Interviewer: The target is an RCK C-terminal domain-containing protein from Natronosalvus: MTADLEDEHRYRLAIRATEPDDGRELVRRIQRAPETISARTVETGDDLEGEFVEWVPGTVLVIERDGDLHPFPAGREPIRVGDRIHAIGVPDELAAL

The starting minibinder is: SDKEELLKSLTDLEKLSVEEYVKKIANGESDDDEEVAEIIKMIIILNKARKELKKEIKEEEQQ

Backbone model:
């Protein structure tokens, strides 16, 4: 699949999510939140060290570990020193990262 | 159901978008790059849409 096809697929799915009554309201709710993506390296003594991915505030999208990038890590994956965590959240959640 | 099918589609698209984000970060592109910024916006939209839809499905199952 080319990048153009993937972009079109994403666009069509977003349009379906905005179906007359329910979809437009869903999109409006999404667009109001101030979420962003941020990344942070886990240091020795970090509050995240040894915690499960599912306990991280926000939503963990990617763990960078040993030169590899792991999208959608398992919720029970333990976080280790040296990991770079990419997560979605509101500013307060991301500041704790 | 139609909502469950949509949930799967949104989840798949979120995963593809995150994989594209990963490719760009791996190639050394920064969050300031316009392409990376657009991918980030799409990931946020898809993540929130997925969470809202899961909430709607769960509420319907409990009624």
């Amino acid at each position: 699949m080319t990048a153009d096809l993937e972009d079109e697929h994403r666009y069509r799915l977003a349009i379906r999510a905005t179906e007359p009554d329910d979809g437009r309201e869903l999109v409006r709710r999404i667009q109001r939140a101030p979420e962003t993506i941020s990344a942070r390296t886990v240091e020795t003594g970090d509050d995240l060290e040894g915690e499960f991915v599912e306990w991280v505030p926000g939503t963990v999208l990617v763990i960078e570990r040993d030169g590899d990038l792991h999208p959608f890590p398992a919720g029970r994956e333990p976080i280790r020193v040296g990991d770079r965590i990419h997560a979605i959240g509101v500013p307060d959640e991301l500041a704790a990262l | 159901s139609d909502k469950e099918e949509l949930l799967k589609s949104l989840t798949d698209l979120e995963k593809l978008s995150v994989e594209e984000y990963v490719k760009k970060i791996a190639n050394g592109e920064s969050d300031d790059d316009e392409e990376v910024a657009e991918i980030i916006k799409m990931i946020i939209i898809l993540n929130k849409a997925r969470k809202e839809l899961k909430k709607e499905i769960k509420e319907e199952e409990q009624q």

Designer: All structures and binding changes here are computational predictions, unconfirmed by measurement.

Interviewer: What does L13H/Y21E/A26I/I44T do to the starting binder?

Designer: Predicted affinity decreases sharply, and no reliable pose emerges. Originally, binder Y21 rests against target V62 and H86, hydrogen-bonding to the latter, while I44 meets target E35 and T36. Binder L13 and A26 make little or no contact. Losing the aromatic ring may matter, but the four replacements cannot be separated. The starting design remains the reference, meaning the best so far, on which each round builds.

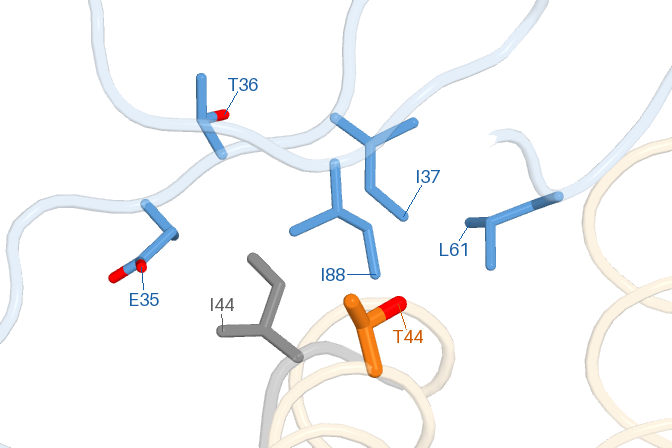
Binder I44T is overlaid on the earlier pose near target E35, T36 and I37, with the old side chain gray, the new one orange and target residues blue. Here and below, any dashes link polar atoms that lie close in one sampled model; the description keeps to bonds found in a majority of the models.

Interviewer: How about V18I/Y21V/R50G/K51T?

Designer: Predicted binding is greatly reduced, so the set is dropped. In the reference, binder V18 sits against target L61 and F72, while K51 hydrogen-bonds to target T59 and R50 grazes it. The variant cannot be placed with confidence. Valine lacks the ring and hydroxyl of Y21, and glycine tends to destabilize helices, so either could contribute.

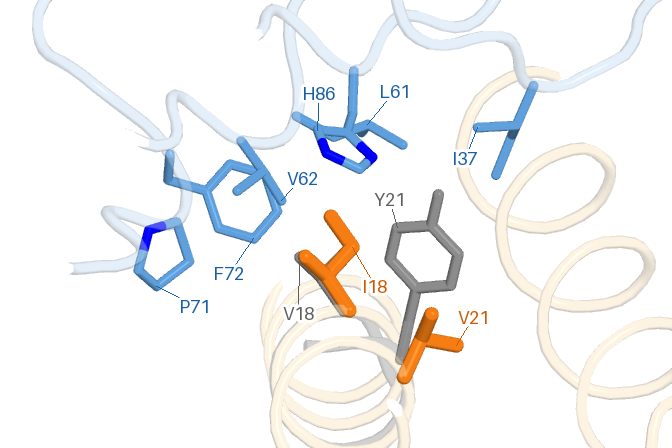
Binder V18I/Y21V is overlaid on the earlier pose near target L61, V62, F72 and H86.

Interviewer: What happens with E14Q alone?

Designer: It is expected to reduce affinity and is not kept. Binder E14 only brushes target L61 and F72, yet removing its charge leaves the pose uncertain. Those faint contacts do not explain the result.

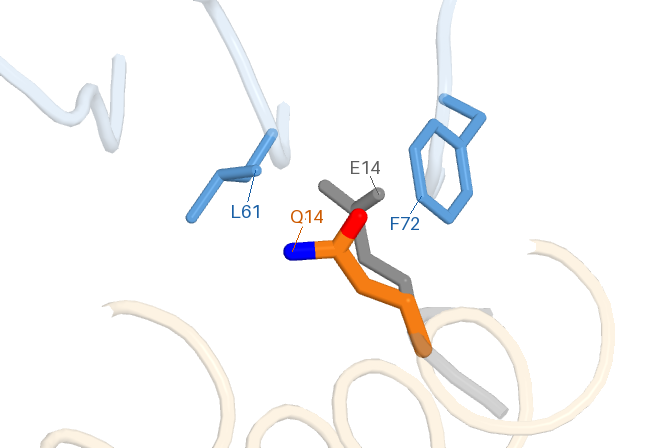
Binder E14Q is overlaid on the earlier pose beside target L61 and F72.

Interviewer: And I45V?

Designer: Predicted binding is essentially unchanged, and the reference stays. The pose shifts, but valine lies against target I30 just as isoleucine does, suggesting that the smaller hydrophobic side chain suffices.

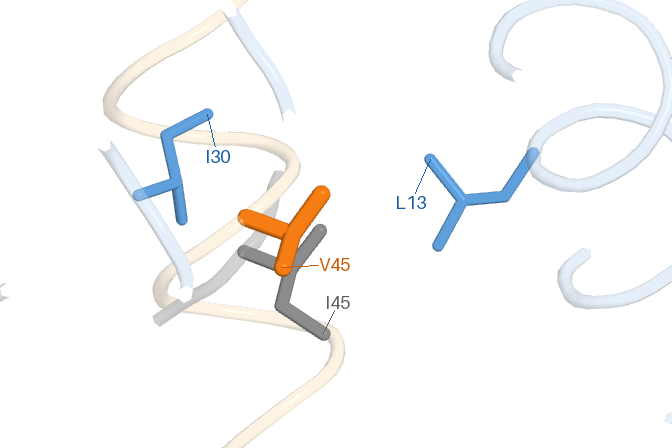
Binder I45V appears with target L13 and I30.

Interviewer: What comes of N47F/K48R?

Designer: The modelled interaction gets stronger, making this the reference. Binder N47 contacts target I88, whereas F47 also reaches target E35 and T59, plausibly because its ring covers more surface. Binder R48 retains lysine's contact with target A33 and salt bridge to E35, but loses the packing and backbone hydrogen bond with I30. Binder I43 also leaves target L61, and K51 loses its hydrogen bond to target T59. The credit belongs to the pair.

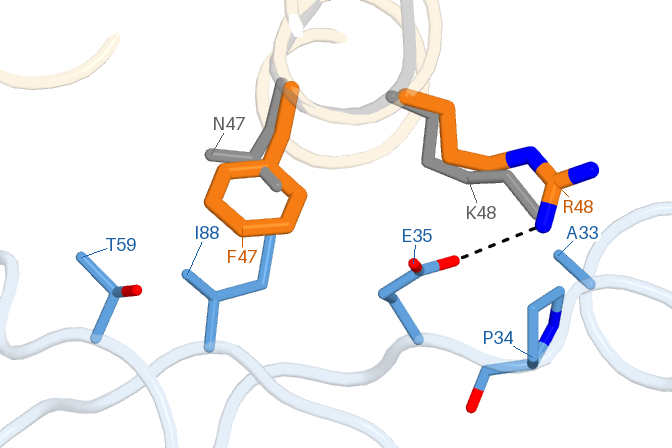
Binder N47F/K48R is shown near target A33, E35, T59 and I88, with the old binder overlaid on the new pose.

Interviewer: How does I45R fare?

Designer: It is predicted to be severely damaging and is discarded. Binder I45 now only skims target A14, and the arginine variant has no dependable pose. Since valine is tolerated here, a long, charged side chain may be what this site accommodates poorly.

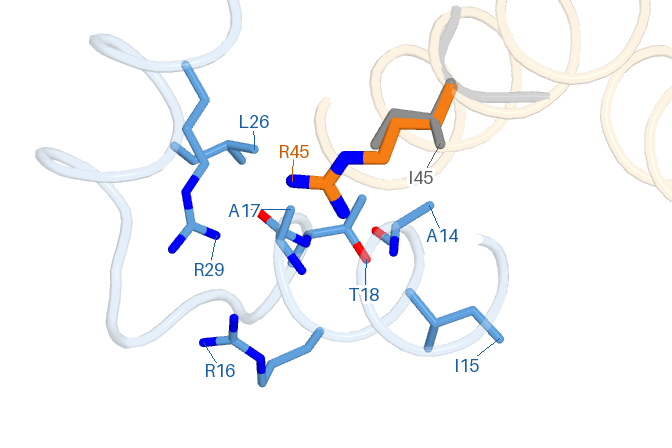
Binder I45R is overlaid on the earlier pose near target A14, R16, L26 and R29.

Interviewer: What about L53V?

Designer: Predicted affinity increases greatly, and V53 joins the reference. Neither leucine nor valine makes a persistent target contact, so the contacts offer no explanation. An effect on how the binder's second helix sits is possible, but speculative.

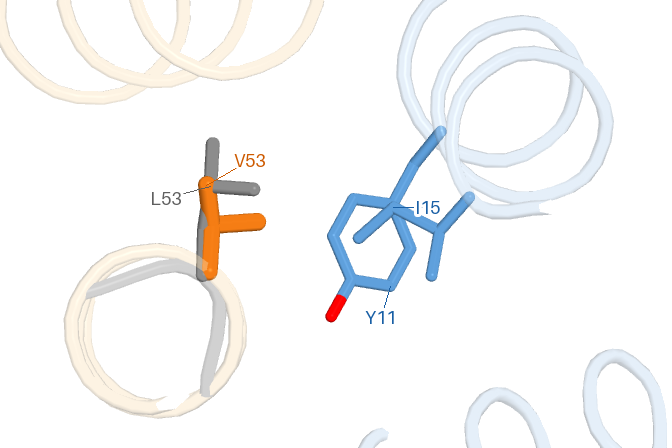
Binder L53V is shown with target Y11 and I15, with the old binder overlaid on the new pose.

Interviewer: Where does A26S lead?

Designer: The modelled interaction gets much weaker, so alanine stays. Both side chains only graze target L69. Serine is more polar and less favorable in helices, but the contacts do not account for so large a change.

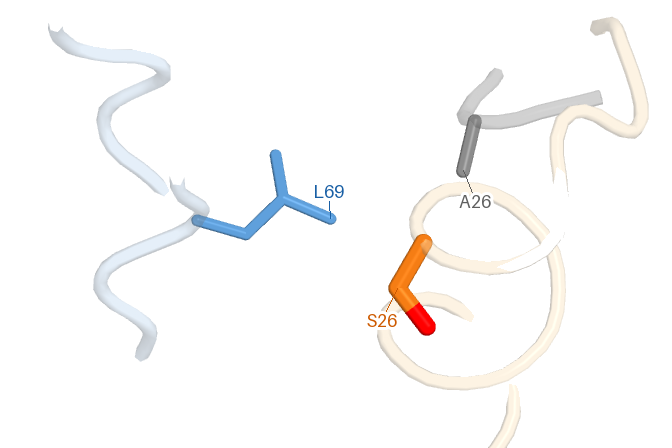
Binder A26S appears beside target L69.

Interviewer: What is the effect of E19Y/I44A?

Designer: The pair is expected to enhance affinity and is carried forward. Binder E19 has no lasting contact, whereas Y19 lies against target P71 and F72, whose rings are natural partners for an aromatic side chain. Binder A44 keeps target E35 but gives up T36 and I37. The pose shifts, bringing binder Y21 against target I37 and binder I25 against target H86. The added ring, the room left by alanine, or both could be responsible.

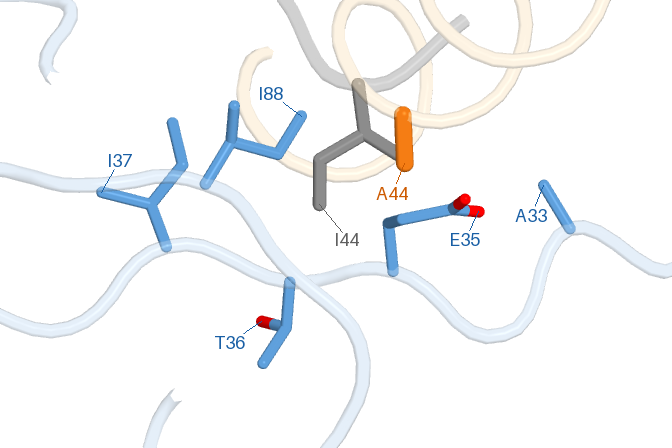
Binder I44A appears with target E35, T36 and I37.

Interviewer: How does L6V/V18L/Y19I/A49M compare?

Designer: Predicted binding is greatly reduced, and the reference holds. Binder I19 loses tyrosine's contacts with target P71 and F72 and merely brushes L69, although binder L18 still meets target L61 and F72. Binder position 6 moves from target A14 to A17, and position 49 from target I30 to A14 and T18.

In the shifted pose, binder T11 and E14 gain target F72, and K15 gains target P71. However, binder Y21 and V22 leave target V62, and I25 leaves target L69. The new contacts apparently fail to compensate for that lost hydrophobic packing.

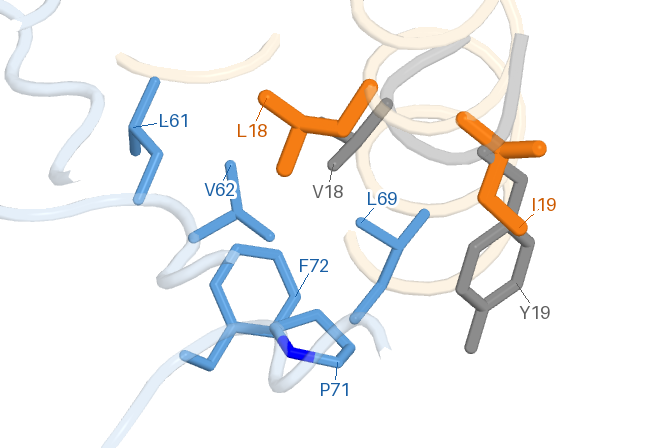
Binder V18L/Y19I appears with target L61, L69, P71 and F72.

Interviewer: And D33S, in the binder's loop?

Designer: It is predicted to be tolerated, without enough change to be adopted. Neither residue steadily touches the target. The pose moves and binder I45 picks up target Q31, with no evident benefit.

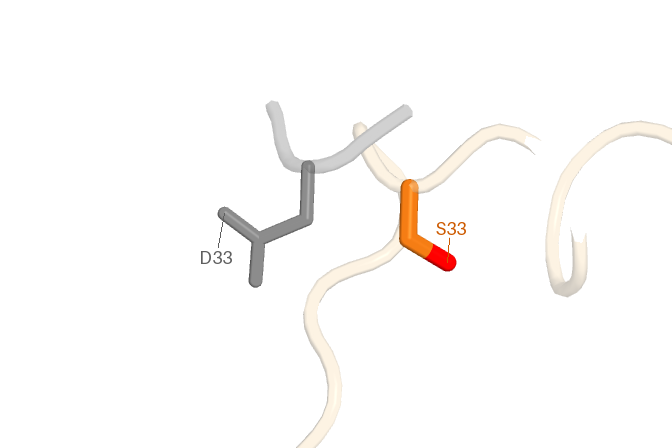
Binder D33S is shown with no target residue close enough to draw.

Interviewer: What does A26S/M42E do?

Designer: Predicted affinity stays about level, so the reference is retained. Binder position 26 still skims target L69. Binder M42 has no persistent contact, while E42 brings a negative charge near the likewise negative target D7. The contacts do not explain why the earlier penalty for A26S is absent; its effect may depend on E42 or on the replacements adopted since.

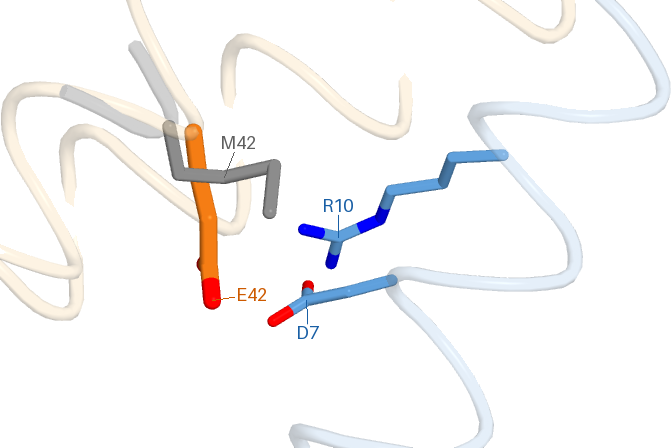
Binder M42E appears with target D7 and R10.

Interviewer: What follows from F47H/R48E?

Designer: Predicted affinity decreases, and neither replacement is kept. Binder H47 holds target T59 and I88 but loses E35. Binder E48 keeps target I30, loses A33, and puts a like charge beside E35 where arginine forms a salt bridge. Repulsion is a plausible contributor, even though binder K51 pairs with target E35 in the altered pose. The smaller, more polar ring at 47 may also matter.

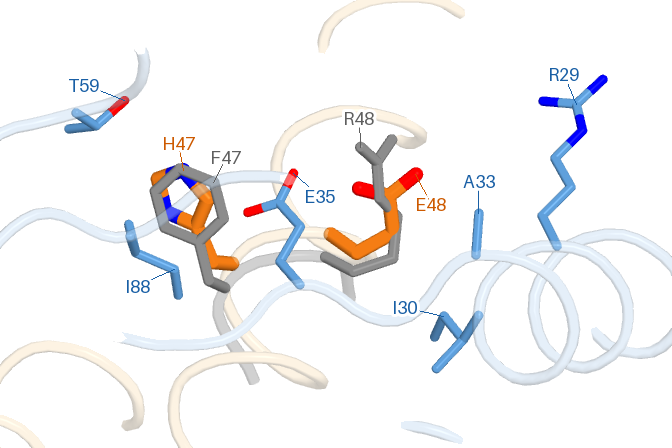
Binder F47H/R48E appears with target I30, E35, T59 and I88.

Interviewer: How does the round with K15R/K23R/D31M/M42Q turn out?

Designer: The combination is predicted to be advantageous and becomes the reference. In the binder's loop, D31 has no steady partner, but M31 reaches target I37 and S38. Binder R15 meets target F72 as lysine does, and positions 23 and 42 lack lasting contacts before and after. Methionine's flexible, nonpolar side chain may usefully extend the interface, though it is never tested alone.

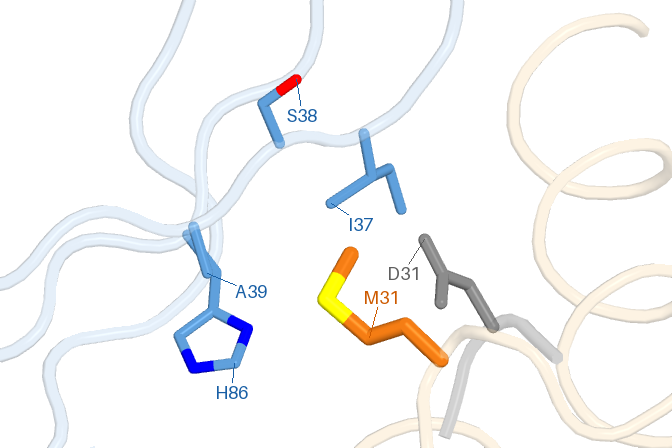
Binder D31M appears with target I37, S38, A39 and H86.

Interviewer: What about I45V/E56D?

Designer: The modelled interaction is about as strong as before, and the pair is set aside. Binder I45 lightly touches target I30 and A33, while V45 settles against I30; binder R48 loses that same partner as the pose shifts. Binder D56 gives up glutamate's faint contact with target L26. These small changes may offset each other.

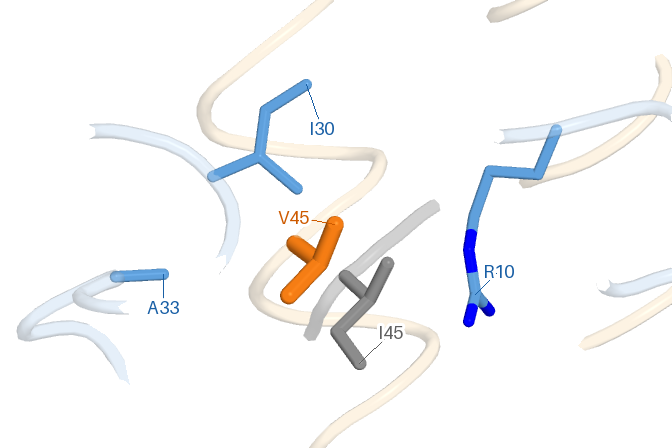
Binder I45V appears with target R10, I30 and A33.

Interviewer: And E5D/V18F/F47W/A49M?

Designer: This is expected to reduce affinity substantially and is rejected. No trustworthy pose remains. Binder E5 has no steady contact, but the other three positions do: V18 with target L61 and F72, F47 with target E35, T59 and I88, and A49 with target I30. All three grow, so crowding is a reasonable inference, without a single identifiable culprit.

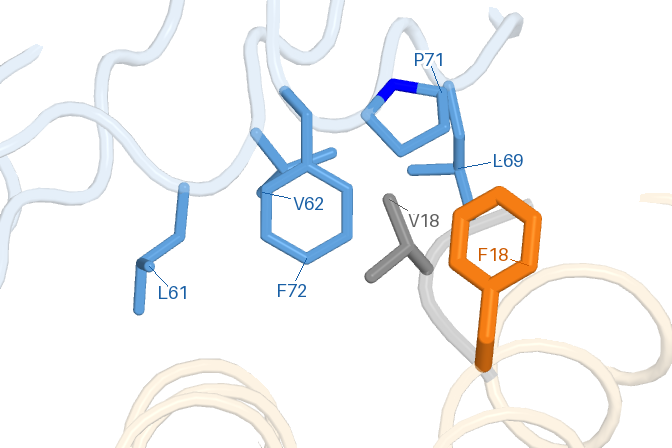
Binder V18F is overlaid on the earlier pose near target L61, V62 and F72.

Interviewer: What does Y19W change?

Designer: Predicted binding is practically unchanged, so tyrosine stays. Tryptophan covers the same target residues, P71 and F72, and binder V22 gains contact with P71. Either aromatic side chain seems to suit this patch.

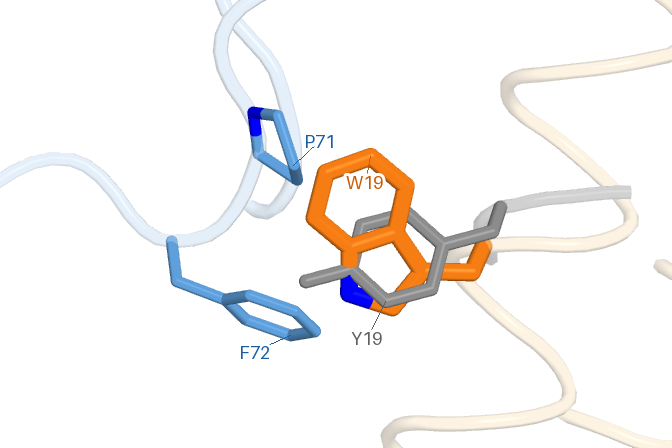
Binder Y19W appears with target P71 and F72.

Interviewer: How does L13E/E52D fare?

Designer: The modelled interaction gets far weaker, and the pair is dropped. Binder E52 lies against target L26 and forms a salt bridge with R29; D52 does neither, and the pose shifts. Aspartate keeps the charge but may be too short. Binder position 13 has no stable target contact either way, although glutamate there could disturb the binder's own fold.

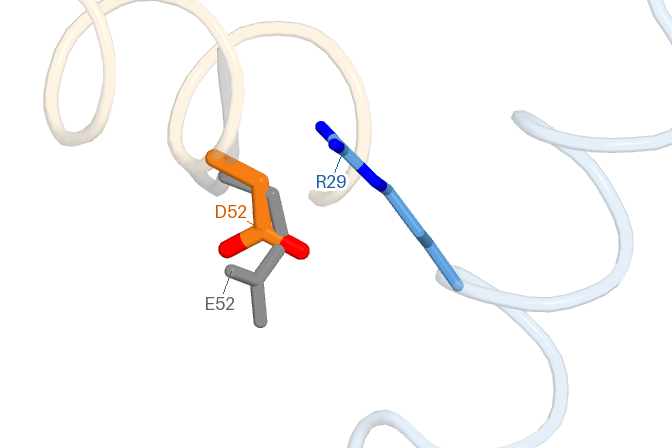
Binder E52D is shown near target R29, with the old binder overlaid on the new pose.

Interviewer: Which design is best overall?

Designer: The one combining N47F/K48R, L53V, E19Y/I44A and K15R/K23R/D31M/M42Q. Its predicted binding is greatly improved over the start, and its interface is modelled with confidence.

Its sequence is: SDKEELLKSLTDLERLSVYEYVRKIANGESMDDEEVAEIIKQIAILFRARKEVKKEIKEEEQQ

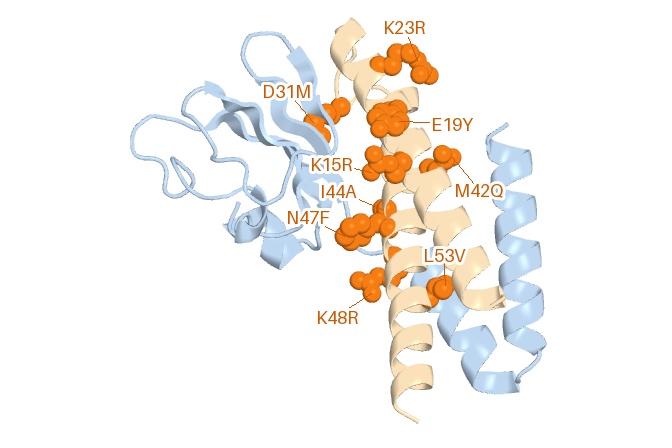
The whole final complex shows the target in pale blue and the binder in pale orange, with side chains that differ from the start as orange spheres.

Interviewer: What does this target want from a binder?

Designer: The predictions favor broad hydrophobic packing supported by salt bridges. On the binder's first helix, that means compact V18 against target L61 and F72, an aromatic at 19 against target P71 and F72, and nonpolar V22 and I25 on the patch formed by target V62 and L69. Binder Y21 supplies a ring for target I37, V62 and H86, plus a hydrogen bond to H86. Binder M31, I40 and I43 gather around target I37.

On the second helix, they favor F47 against target E35, T59 and I88, positive R48 opposite target E35, and negative E52 reaching target R29. The best design has alanines at 44 and 49, and isoleucine or valine serves at 45. Valine at 53 is favored, and keeping E14 and A26 looks safer, although contacts explain none of these three.

The predictions argue against arginine at binder position 45. More tentatively, because those replacements come in groups, they disfavor removing the aromatics at 19 or 21, enlarging 18 and 49, reversing the charge at 48, and shortening the acidic side chain at 52.